The starting design is a 73-residue minibinder that lays three helices against its target, a terminase from Pseudomonadota (possibly a single domain of that protein).

Target sequence: MYTEMTERQKEFFDAVKNHLNDDNAIDDTLAANMAILMDTVEKANHHVNEHGQVLAQTGDKGQTRYVPNPSVVQRDAAIKNINVHVRTLKIETQVLEEESELAKFLKR

Starting design: MKIEDMDLEEVAEAAEEAIENGDSEAGEEVKDQLHNNVLEAADEGSPEALLPVLIASAQIFQAVEEFLARQRS

Backbone model:
């Protein structure tokens, strides 16, 4: 699985593994899935930033029509899947300052 | 200042206030800002910057969604 990942996906995988601090096979599958989803968010978001949320297409009769950029859906679906992973697998934010509002919120 | 310019610390504070006050509109705005925080982190191009934002935003999002679900029932 890891050896077939792109170089960018491997960078995401390494970041996730450092956060999980574990070497077992279940955590490798989790880390790989997270890495692929994060790579998708980055690439799809880049495509939206470069081309916009609406794309112009030339129709068969030369007319211009406007369609949604499919990368918006890809990006948002990948974020949603990441949210599910974090929730169901109880992935937690690394070290926070004791007095931070984020740390207080998460301890509730 | 609107929620749309808030970092995750400020968004967490806003989420707490929305839940405490039973303010569903503020809860929905928190969800929108969490999405923007993720997109801004993705633009930075650093896996080490993106991952903490994704995790924290997912946790806040889940808490707000549970609150909003209770408001609808």
């Amino acid at each position: 699985m890891y050896t077939e990942m792109t170089e960018r996906q491997k960078e995401f995988f390494d970041a996730v593994k450092n956060h999980l601090n574990d070497d077992n096979a279940i955590d490798d599958t989790l880390a790989a899935n997270m890495a692929i989803l994060m790579d998708t968010v980055e690439k799809a978001n880049h495509h939206v930033n470069e081309h916009g949320q609406v794309l112009a297409q030339t129709g068969d009769k030369g007319q211009t029509r406007y369609v949604p950029n499919p990368s918006v859906v890809q990006r948002d679906a990948a974020i949603k899947n990441i949210n599910v992973h974090v929730r169901t697998l109880k992935i937690e934010t690394q070290v926070l300052e004791e007095e931070s509002e984020l740390a207080k919120f998460l301890k509730r | 200042m609107k929620i749309e310019d808030m970092d995750l610390e400020e968004v967490a504070e806003a989420a707490e206030e929305a839940i405490e006050n039973g303010d569903s509109e503020a809860g929905e705005e928190v969800k929108d800002q969490l999405h923007n925080n993720v997109l801004e982190a993705a633009d930075e191009g650093s896996p080490e910057a993106l991952l903490p934002v994704l995790i924290a935003s997912a946790q806040i999002f889940q808490a707000v969604e549970e609150f909003l679900a209770r408001q609808r029932s």

Structures and binding effects alike are computed with a model, and none has been measured.

The binder's third helix makes most of the contacts, running from target R8 and F12, past M38 and V86, to L102 and F105. Its first helix also lies against L102 and F105, while its second meets target N45, N49, D76 and I79. Each design below is compared with the template, the best design up to that point. Replacements always refer to the binder.

## Design 1: positions 19, 55 and 60

With I19M, I55T and I60G, the binder is predicted to bind more weakly. M19 leans more fully on target F105, but T55 no longer reaches target H19 or E92, and G60 gives up the isoleucine's packing against target L102 and F105. Glycine may cost both nonpolar surface and helix stability, although the three effects cannot be separated. The starting design remains the template.

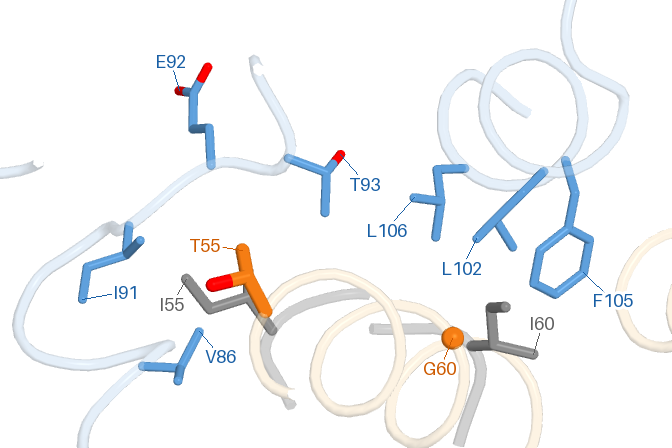
I55T and I60G near target V86, I91, T93, L102 and F105, with old side chains gray, new ones orange and target residues blue. Each close-up shows one of several predicted models, with close polar atoms joined by dashes; a bond that most other predictions lack is treated as absent in the text.

## Design 2: positions 43, 51 and 61

D43E, L51R and F61N rank far worse and are discarded. No reliable bound arrangement emerges, so the new contacts are unknown. In the template, D43 hydrogen-bonds to target N49, F61 only grazes the target, and L51 nestles against target V16, H19 and M38. A charged arginine in that largely nonpolar site is a plausible cause.

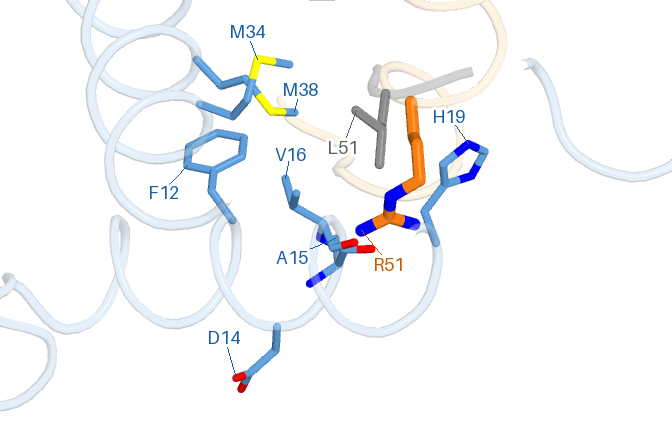
L51R, laid onto the template's pose, near target V16, H19 and M38.

## Design 3: positions 46 and 63

S46R and A63M leave predicted binding essentially unchanged. Loop position 46 only brushes target R8 with either side chain. M63 rests on target L106 where alanine met F105, apparently trading one nonpolar contact for another. Binder E9 loses its hydrogen bonds to the target with little net effect. The template stays as it is.

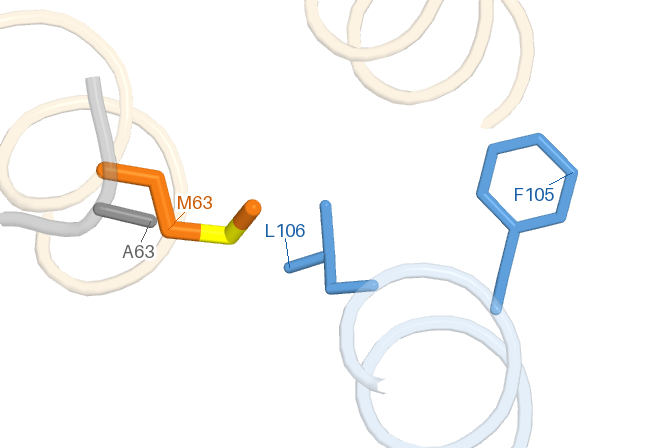
A63M beside target F105 and L106.

## Design 4: positions 42 and 47

Predicted affinity falls sharply with A42K and P47F, and neither is kept. The model cannot place this binder with confidence. In the template, P47 starts the third helix and fits against target R8, E11 and F12, while A42 lies just off target V41, E42 and N45. Either bulkier residue could crowd this end of the interface.

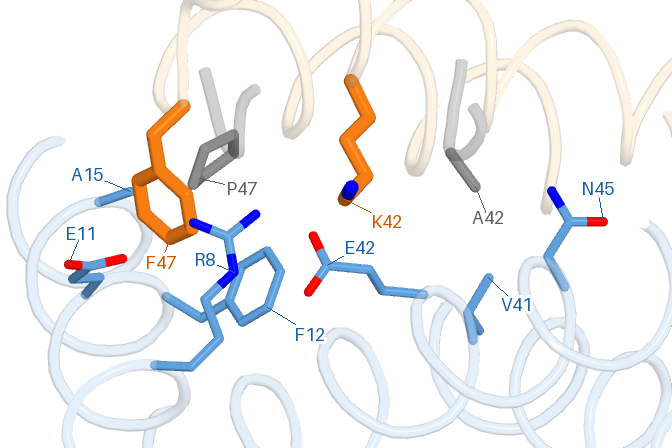
P47F and A42K with target R8, E11, F12, V41, E42 and N45.

## Design 5: positions 35, 54 and 58

The combination of H35W, L54Y and A58T is predicted to be highly damaging and is dropped. W35 exchanges a hydrogen bond to target D76 for packing on D76 and I79. Y54 still meets target M38 and I82, and T58 keeps target N83 and V86 while adding a hydrogen bond to N83. These contacts do not explain so large a loss, though the original shapes at 54 and 58 may simply fit better.

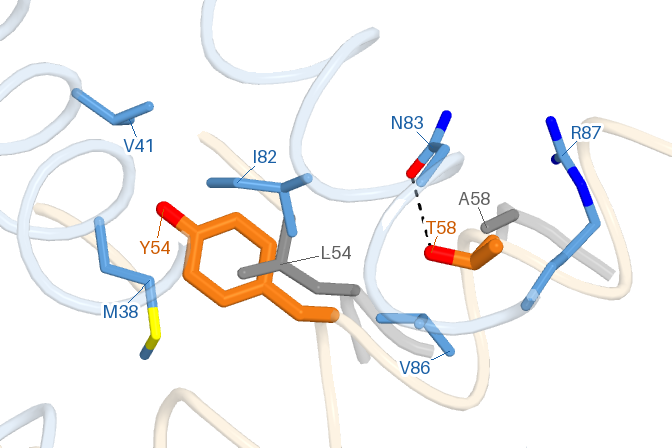
L54Y and A58T against target M38, I82, N83 and V86.

## Design 6: positions 16, 50 and 55

After E16Q, L50D and I55N, predicted binding is greatly reduced. No trustworthy complex is obtained, and the template stands. There, E16 forms a salt bridge with target R108, L50 covers target M38, and I55 lies among target H19, V86 and I91. Aspartate is a poor partner for methionine, which makes L50D a reasonable suspect, but the other replacements may contribute.

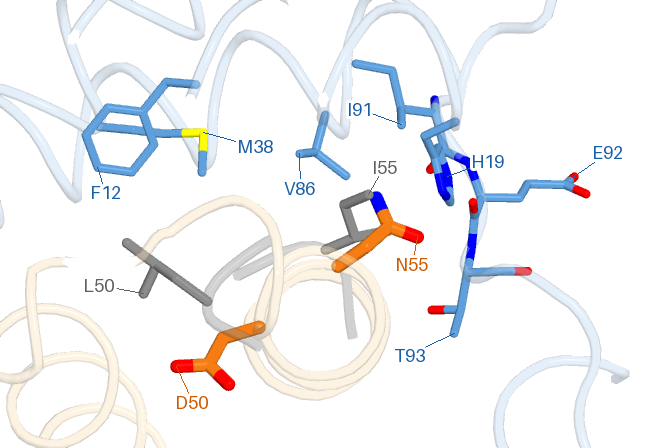
I55N and L50D, laid onto the template's pose, near target H19, M38, V86 and I91.

## Design 7: positions 35 and 43

The design carrying H35I and D43T ranks much worse and is set aside. I35 cannot make the histidine's hydrogen bond to target D76 and finds no lasting contact. T43 bonds to target N45 instead of N49, and binder E16 loses its salt bridge to target R108. Both new residues branch at the β-carbon, which helices tend to disfavor, so strain in the second helix may add to these losses.

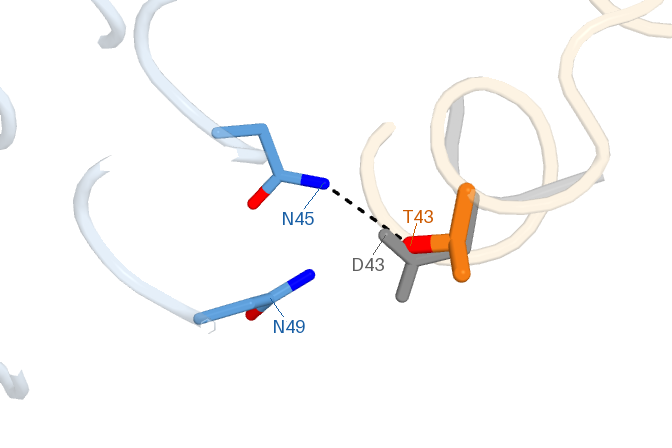
D43T beside target N45 and N49.

## Design 8: positions 15, 59 and 62

A15L, Q59N and Q62Y are predicted to be tolerated, with no net gain. L15 shifts from target F105 to L102. N59 leaves target L106 to touch T93 and hydrogen-bond to the I91 backbone. Y62 stays against target R87 but moves its hydrogen bond from that residue to the N83 backbone. The exchanges seem to balance, and none is adopted.

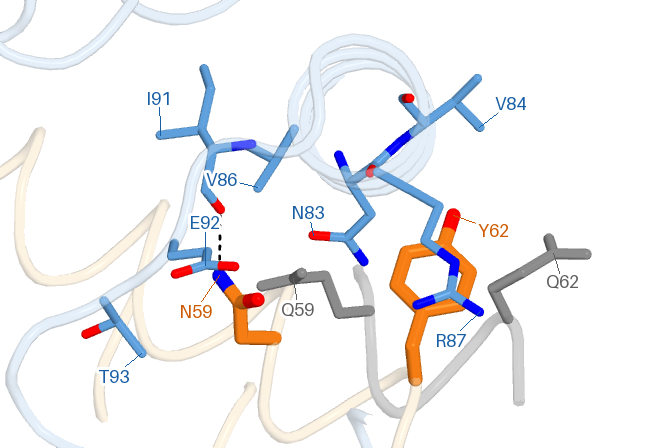
Q59N and Q62Y near target N83, R87, I91 and T93.

## Design 9: positions 54 and 58

With L54M and A58R, the binder is predicted to bind much more weakly, so the template is retained. M54 keeps target I82 but moves from M38 to I79. R58 still meets target N83 and V86 and now presses on R87, bringing like charges together. Binder H35 and Q62 also lose contacts with target D76 and R87, respectively. A long side chain at 58 may disturb the close approach that alanine allows.

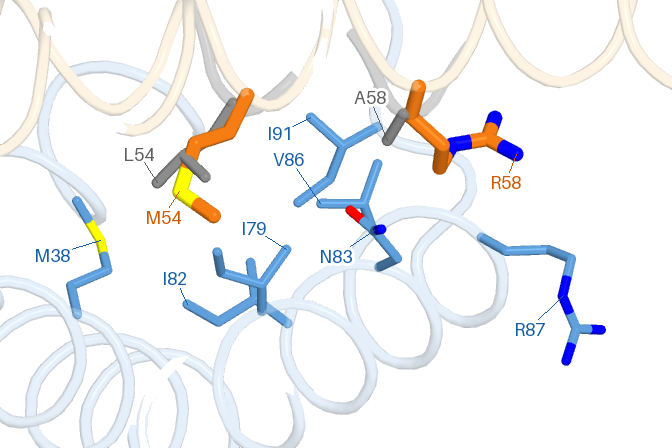
L54M and A58R among target M38, I79, I82, N83, V86 and R87.

## Design 10: positions 43, 59 and 61

Predicted affinity rises with D43N, Q59K and F61S. N43 hydrogen-bonds to target N45 as well as N49, as suits an amide that can both donate and accept. K59 extends the glutamine's packing on target L106 to V86 and F105, and its amino group bonds to the backbone of target I91 and L106. S61 replaces a scarcely engaged ring with a hydrogen bond to target R87, which the backbone of binder A58 now also engages. Any of these could supply the gain, and all three replacements enter the template.

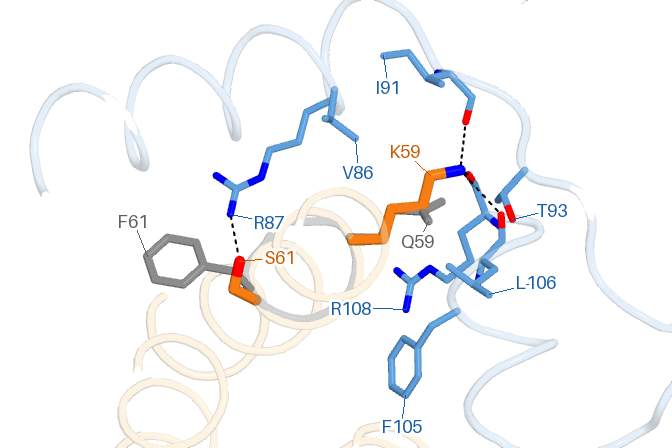
Q59K and F61S near target V86, R87, I91, F105 and L106.

## Design 11: positions 9, 58 and 66

E9Y, A58D and E66Q rank far below the new template and are not kept. Y9 largely loses the glutamate's packing on target L102, and position 66 has no lasting contact before or after. D58 gains a salt bridge to target R87 but gives up packing on V86 and the backbone hydrogen bond to R87. The charge pair may be poor compensation for alanine's close fit, although changes along the first helix could also matter.

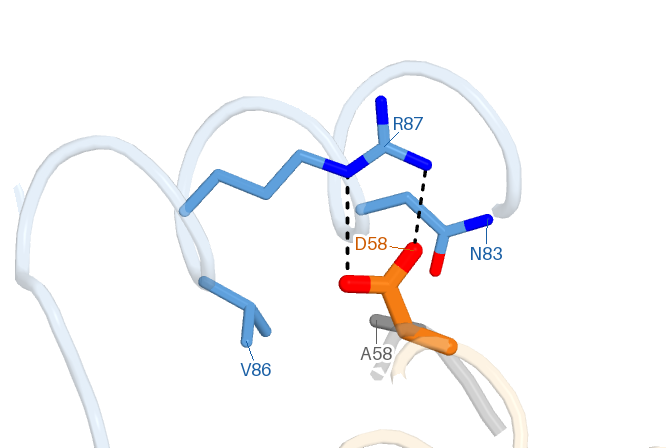
A58D beside target N83, V86 and R87.

## Design 12: positions 12, 35 and 59

Predicted binding is about the same with A12G, H35N and K59R. G12 loses most of the alanine's contact with target E101, L102 and F105. Position 35, only lightly engaged in this template, remains so. R59 keeps target L106 and hydrogen-bonds to the backbone of K90 and I91, much as a lysine might. New packing by binder E16 and I60 may offset the losses. The template does not change.

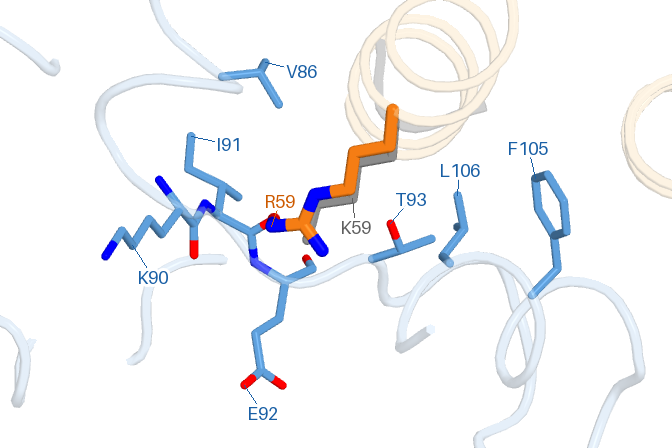
K59R near target K90, I91 and L106.

## Design 13: positions 45, 51 and 58

G45K, L51Q and A58Q are predicted to be severely damaging and are rejected. The binder's placement is too uncertain to read new contacts. The replacements alter the loop glycine whose backbone bonds to target R8, the leucine on target V16, H19 and M38, and the alanine against target N83 and V86. Each of these close fits could suffer from a longer, polar side chain.

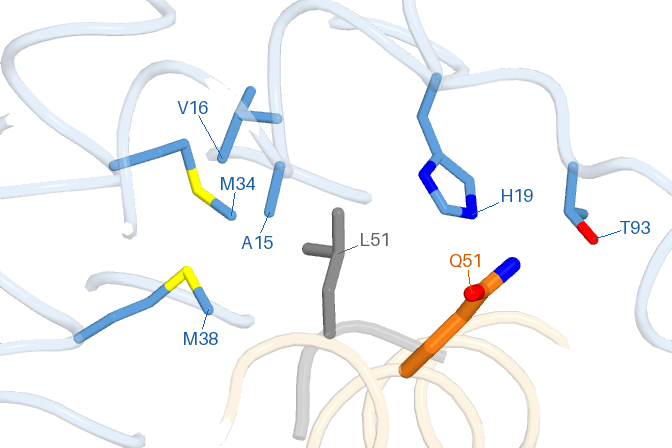
L51Q, laid onto the template's pose, near target V16, H19 and M38.

## Design 14: positions 48 and 51

Pairing E48D with L51Q greatly reduces predicted binding, and the template is kept. Position 48 only skims target A15 either way. Q51 retains the leucine's neighbors and adds contact with target A15 and a hydrogen bond to H19, while binder L50 slips from target M38 to F12. As the more engaged position, 51 is the likelier cause: the new bond may not repay the cost of burying an amide.

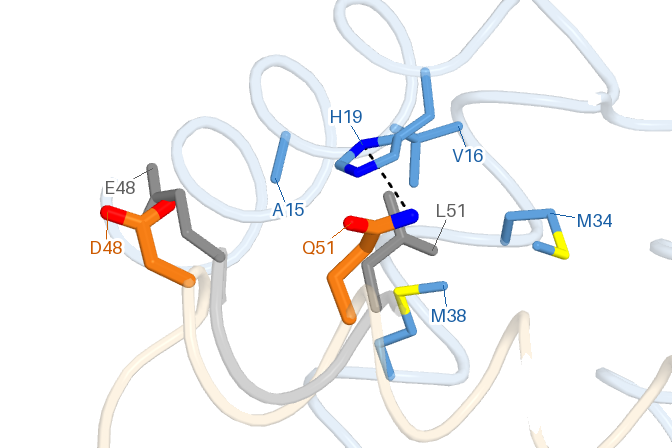
L51Q and E48D near target A15, V16, H19 and M38.

## Design 15: positions 55 and 56

With I55Q and A56V, the binder is predicted to bind more tightly. Q55 leaves target H19, keeps V86, reaches I91 and L106, and hydrogen-bonds to T93. Glutamine appears long enough to pack with its stem and bond with its tip, which the threonine and asparagine tried earlier may be too short to do here. V56 settles on target L102, which alanine only grazed.

Binder K59 loses its contacts with target V86 and I91, but M1 now packs on target H19 and pairs its backbone with that of target E92. The gain cannot be assigned to either replacement alone, and both join the template.

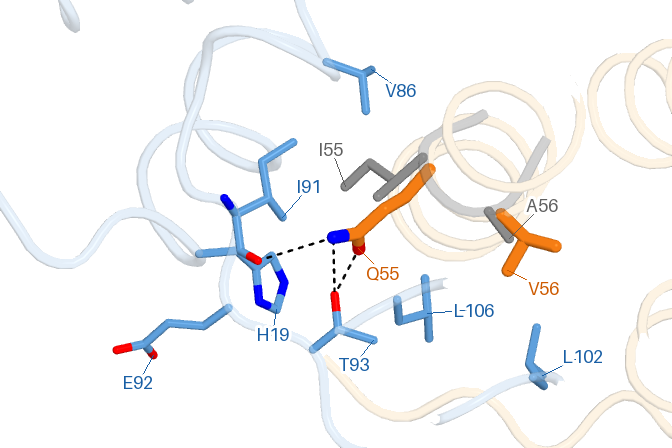
I55Q and A56V among target V86, I91, T93, L102 and L106.

## Design 16: positions 3, 39 and 47

Predicted affinity drops steeply with I3V, L39I and P47V, and none is carried forward. V3 loses the isoleucine's packing on target T93 and its backbone pairing with Q94, and binder M1 lets go of target H19 and E92. I39 still meets target R75, while V47 keeps target E11 and F12 but loses R8. Both the release of the N-terminal strand and the loss of proline could contribute.

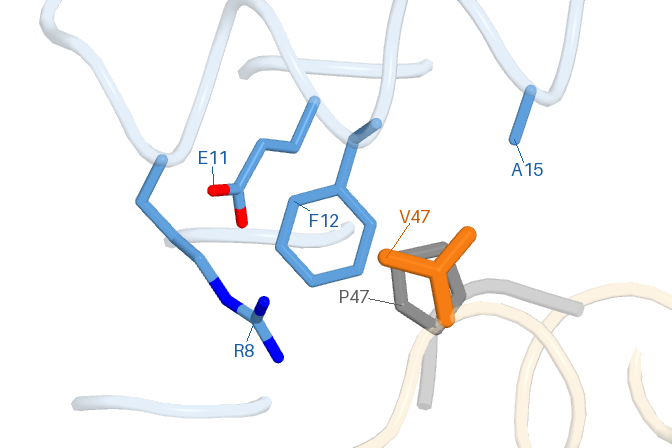
P47V beside target R8, E11 and F12.

## Design 17: positions 51 and 54

L51I and L54I rank far worse, leaving the template in place. I51 keeps target V16, H19 and M38 and adds A15, and I54 keeps target M38 and I82, so the local contacts offer little explanation. Farther off, binder M1 and I3 lose contacts with target H19 and T93. Since isoleucine is as nonpolar as leucine, the result suggests that side-chain shape or helix preference matters here.

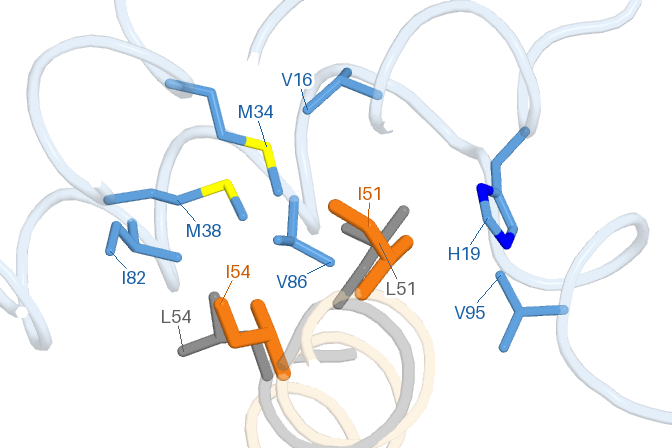
L51I and L54I against target V16, H19, M38 and I82.

## Design 18: positions 45 and 50

The binder bearing G45F and L50W is predicted to bind far more weakly and is discarded. F45 loses the backbone hydrogen bond to target R8, perhaps because the loop needs glycine's flexibility. W50 spreads from target M38 onto F12 and V41, yet binder M1 detaches from target H19 and E92. The larger ring may shift the binder enough to spoil the fit elsewhere.

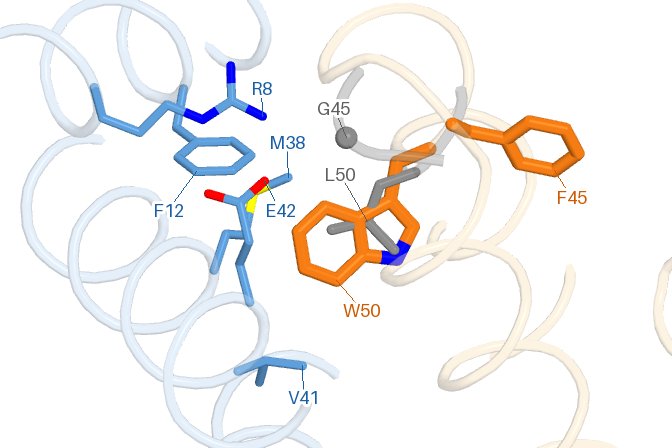
L50W and G45F near target R8, F12, M38 and V41.

## Design 19: positions 8, 12 and 59

Predicted binding is reduced by L8F, A12P and K59R, which are not adopted. F8 gains target V95, and R59 adds target L96 to L106. P12 keeps target L102 but loses E101 and F105, and binder M1 again leaves target H19 and E92. Arginine at 59 and glycine at 12 were tolerated together in an earlier template, so suspicion falls on proline distorting the first helix, though L8F may share the blame.

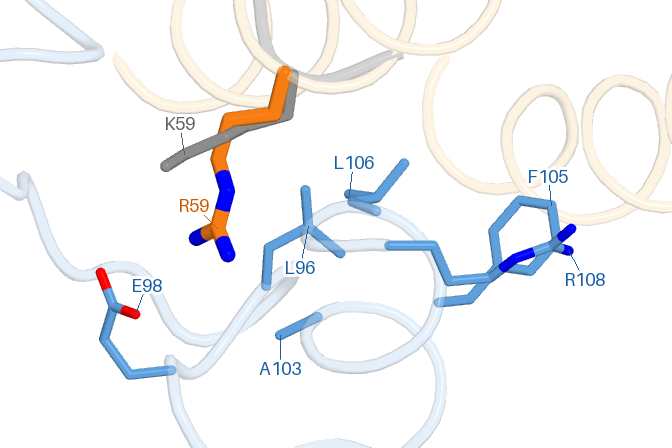
K59R near target L96 and L106.

## The final design

The best design overall is design 15, which carries D43N, I55Q, A56V, Q59K and F61S. It ranks far better than the starting design, and its interface is predicted with confidence.

Final sequence: MKIEDMDLEEVAEAAEEAIENGDSEAGEEVKDQLHNNVLEAANEGSPEALLPVLQVSAKISQAVEEFLARQRS

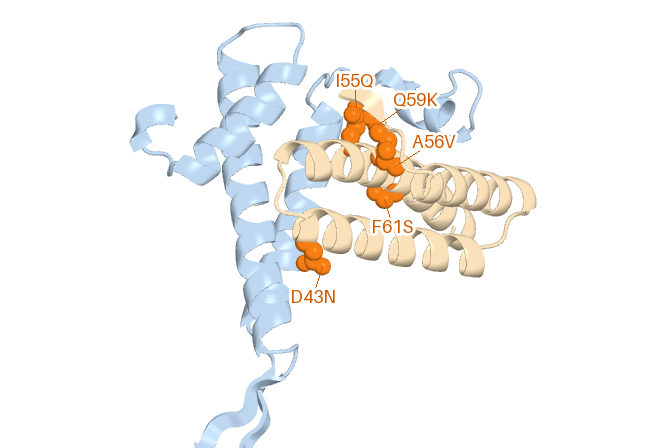
The whole final complex, with the target pale blue, the binder pale orange and the side chains that differ from the start as orange spheres.

## What this target wants

The predictions favor a closely fitted core along the binder's third helix: proline at 47 against target R8, E11 and F12, leucines at 50, 51 and 54 around target M38, and alanine at 58 against target N83 and V86. Glycine at 45 bonds to target R8 just ahead of this helix. Every design altering one of these positions ranks far worse, though always with more than one replacement present.

A second nonpolar patch, target L102, F105 and L106, is covered by binder A12, A15, I19, V56, I60, A63 and the stem of K59. It appears more forgiving, with changes at 15, 59 and 63 predicted to be tolerated.

Around these patches, the predictions favor polar groups that reach a partner: asparagine at 43 for target N45 and N49, glutamine at 55 for target T93, and serine at 61 for target R87, which also forms a salt bridge with binder E65. They also favor keeping binder M1 to I3 paired as a strand with target E92 to Q94.

The modelled results argue against charged, polar, aromatic or β-branched substitutes for the core leucines, anything larger than alanine at 58, and proline within the first helix. An added hydrogen bond or salt bridge is not enough to raise predicted affinity when the core's fit is disturbed.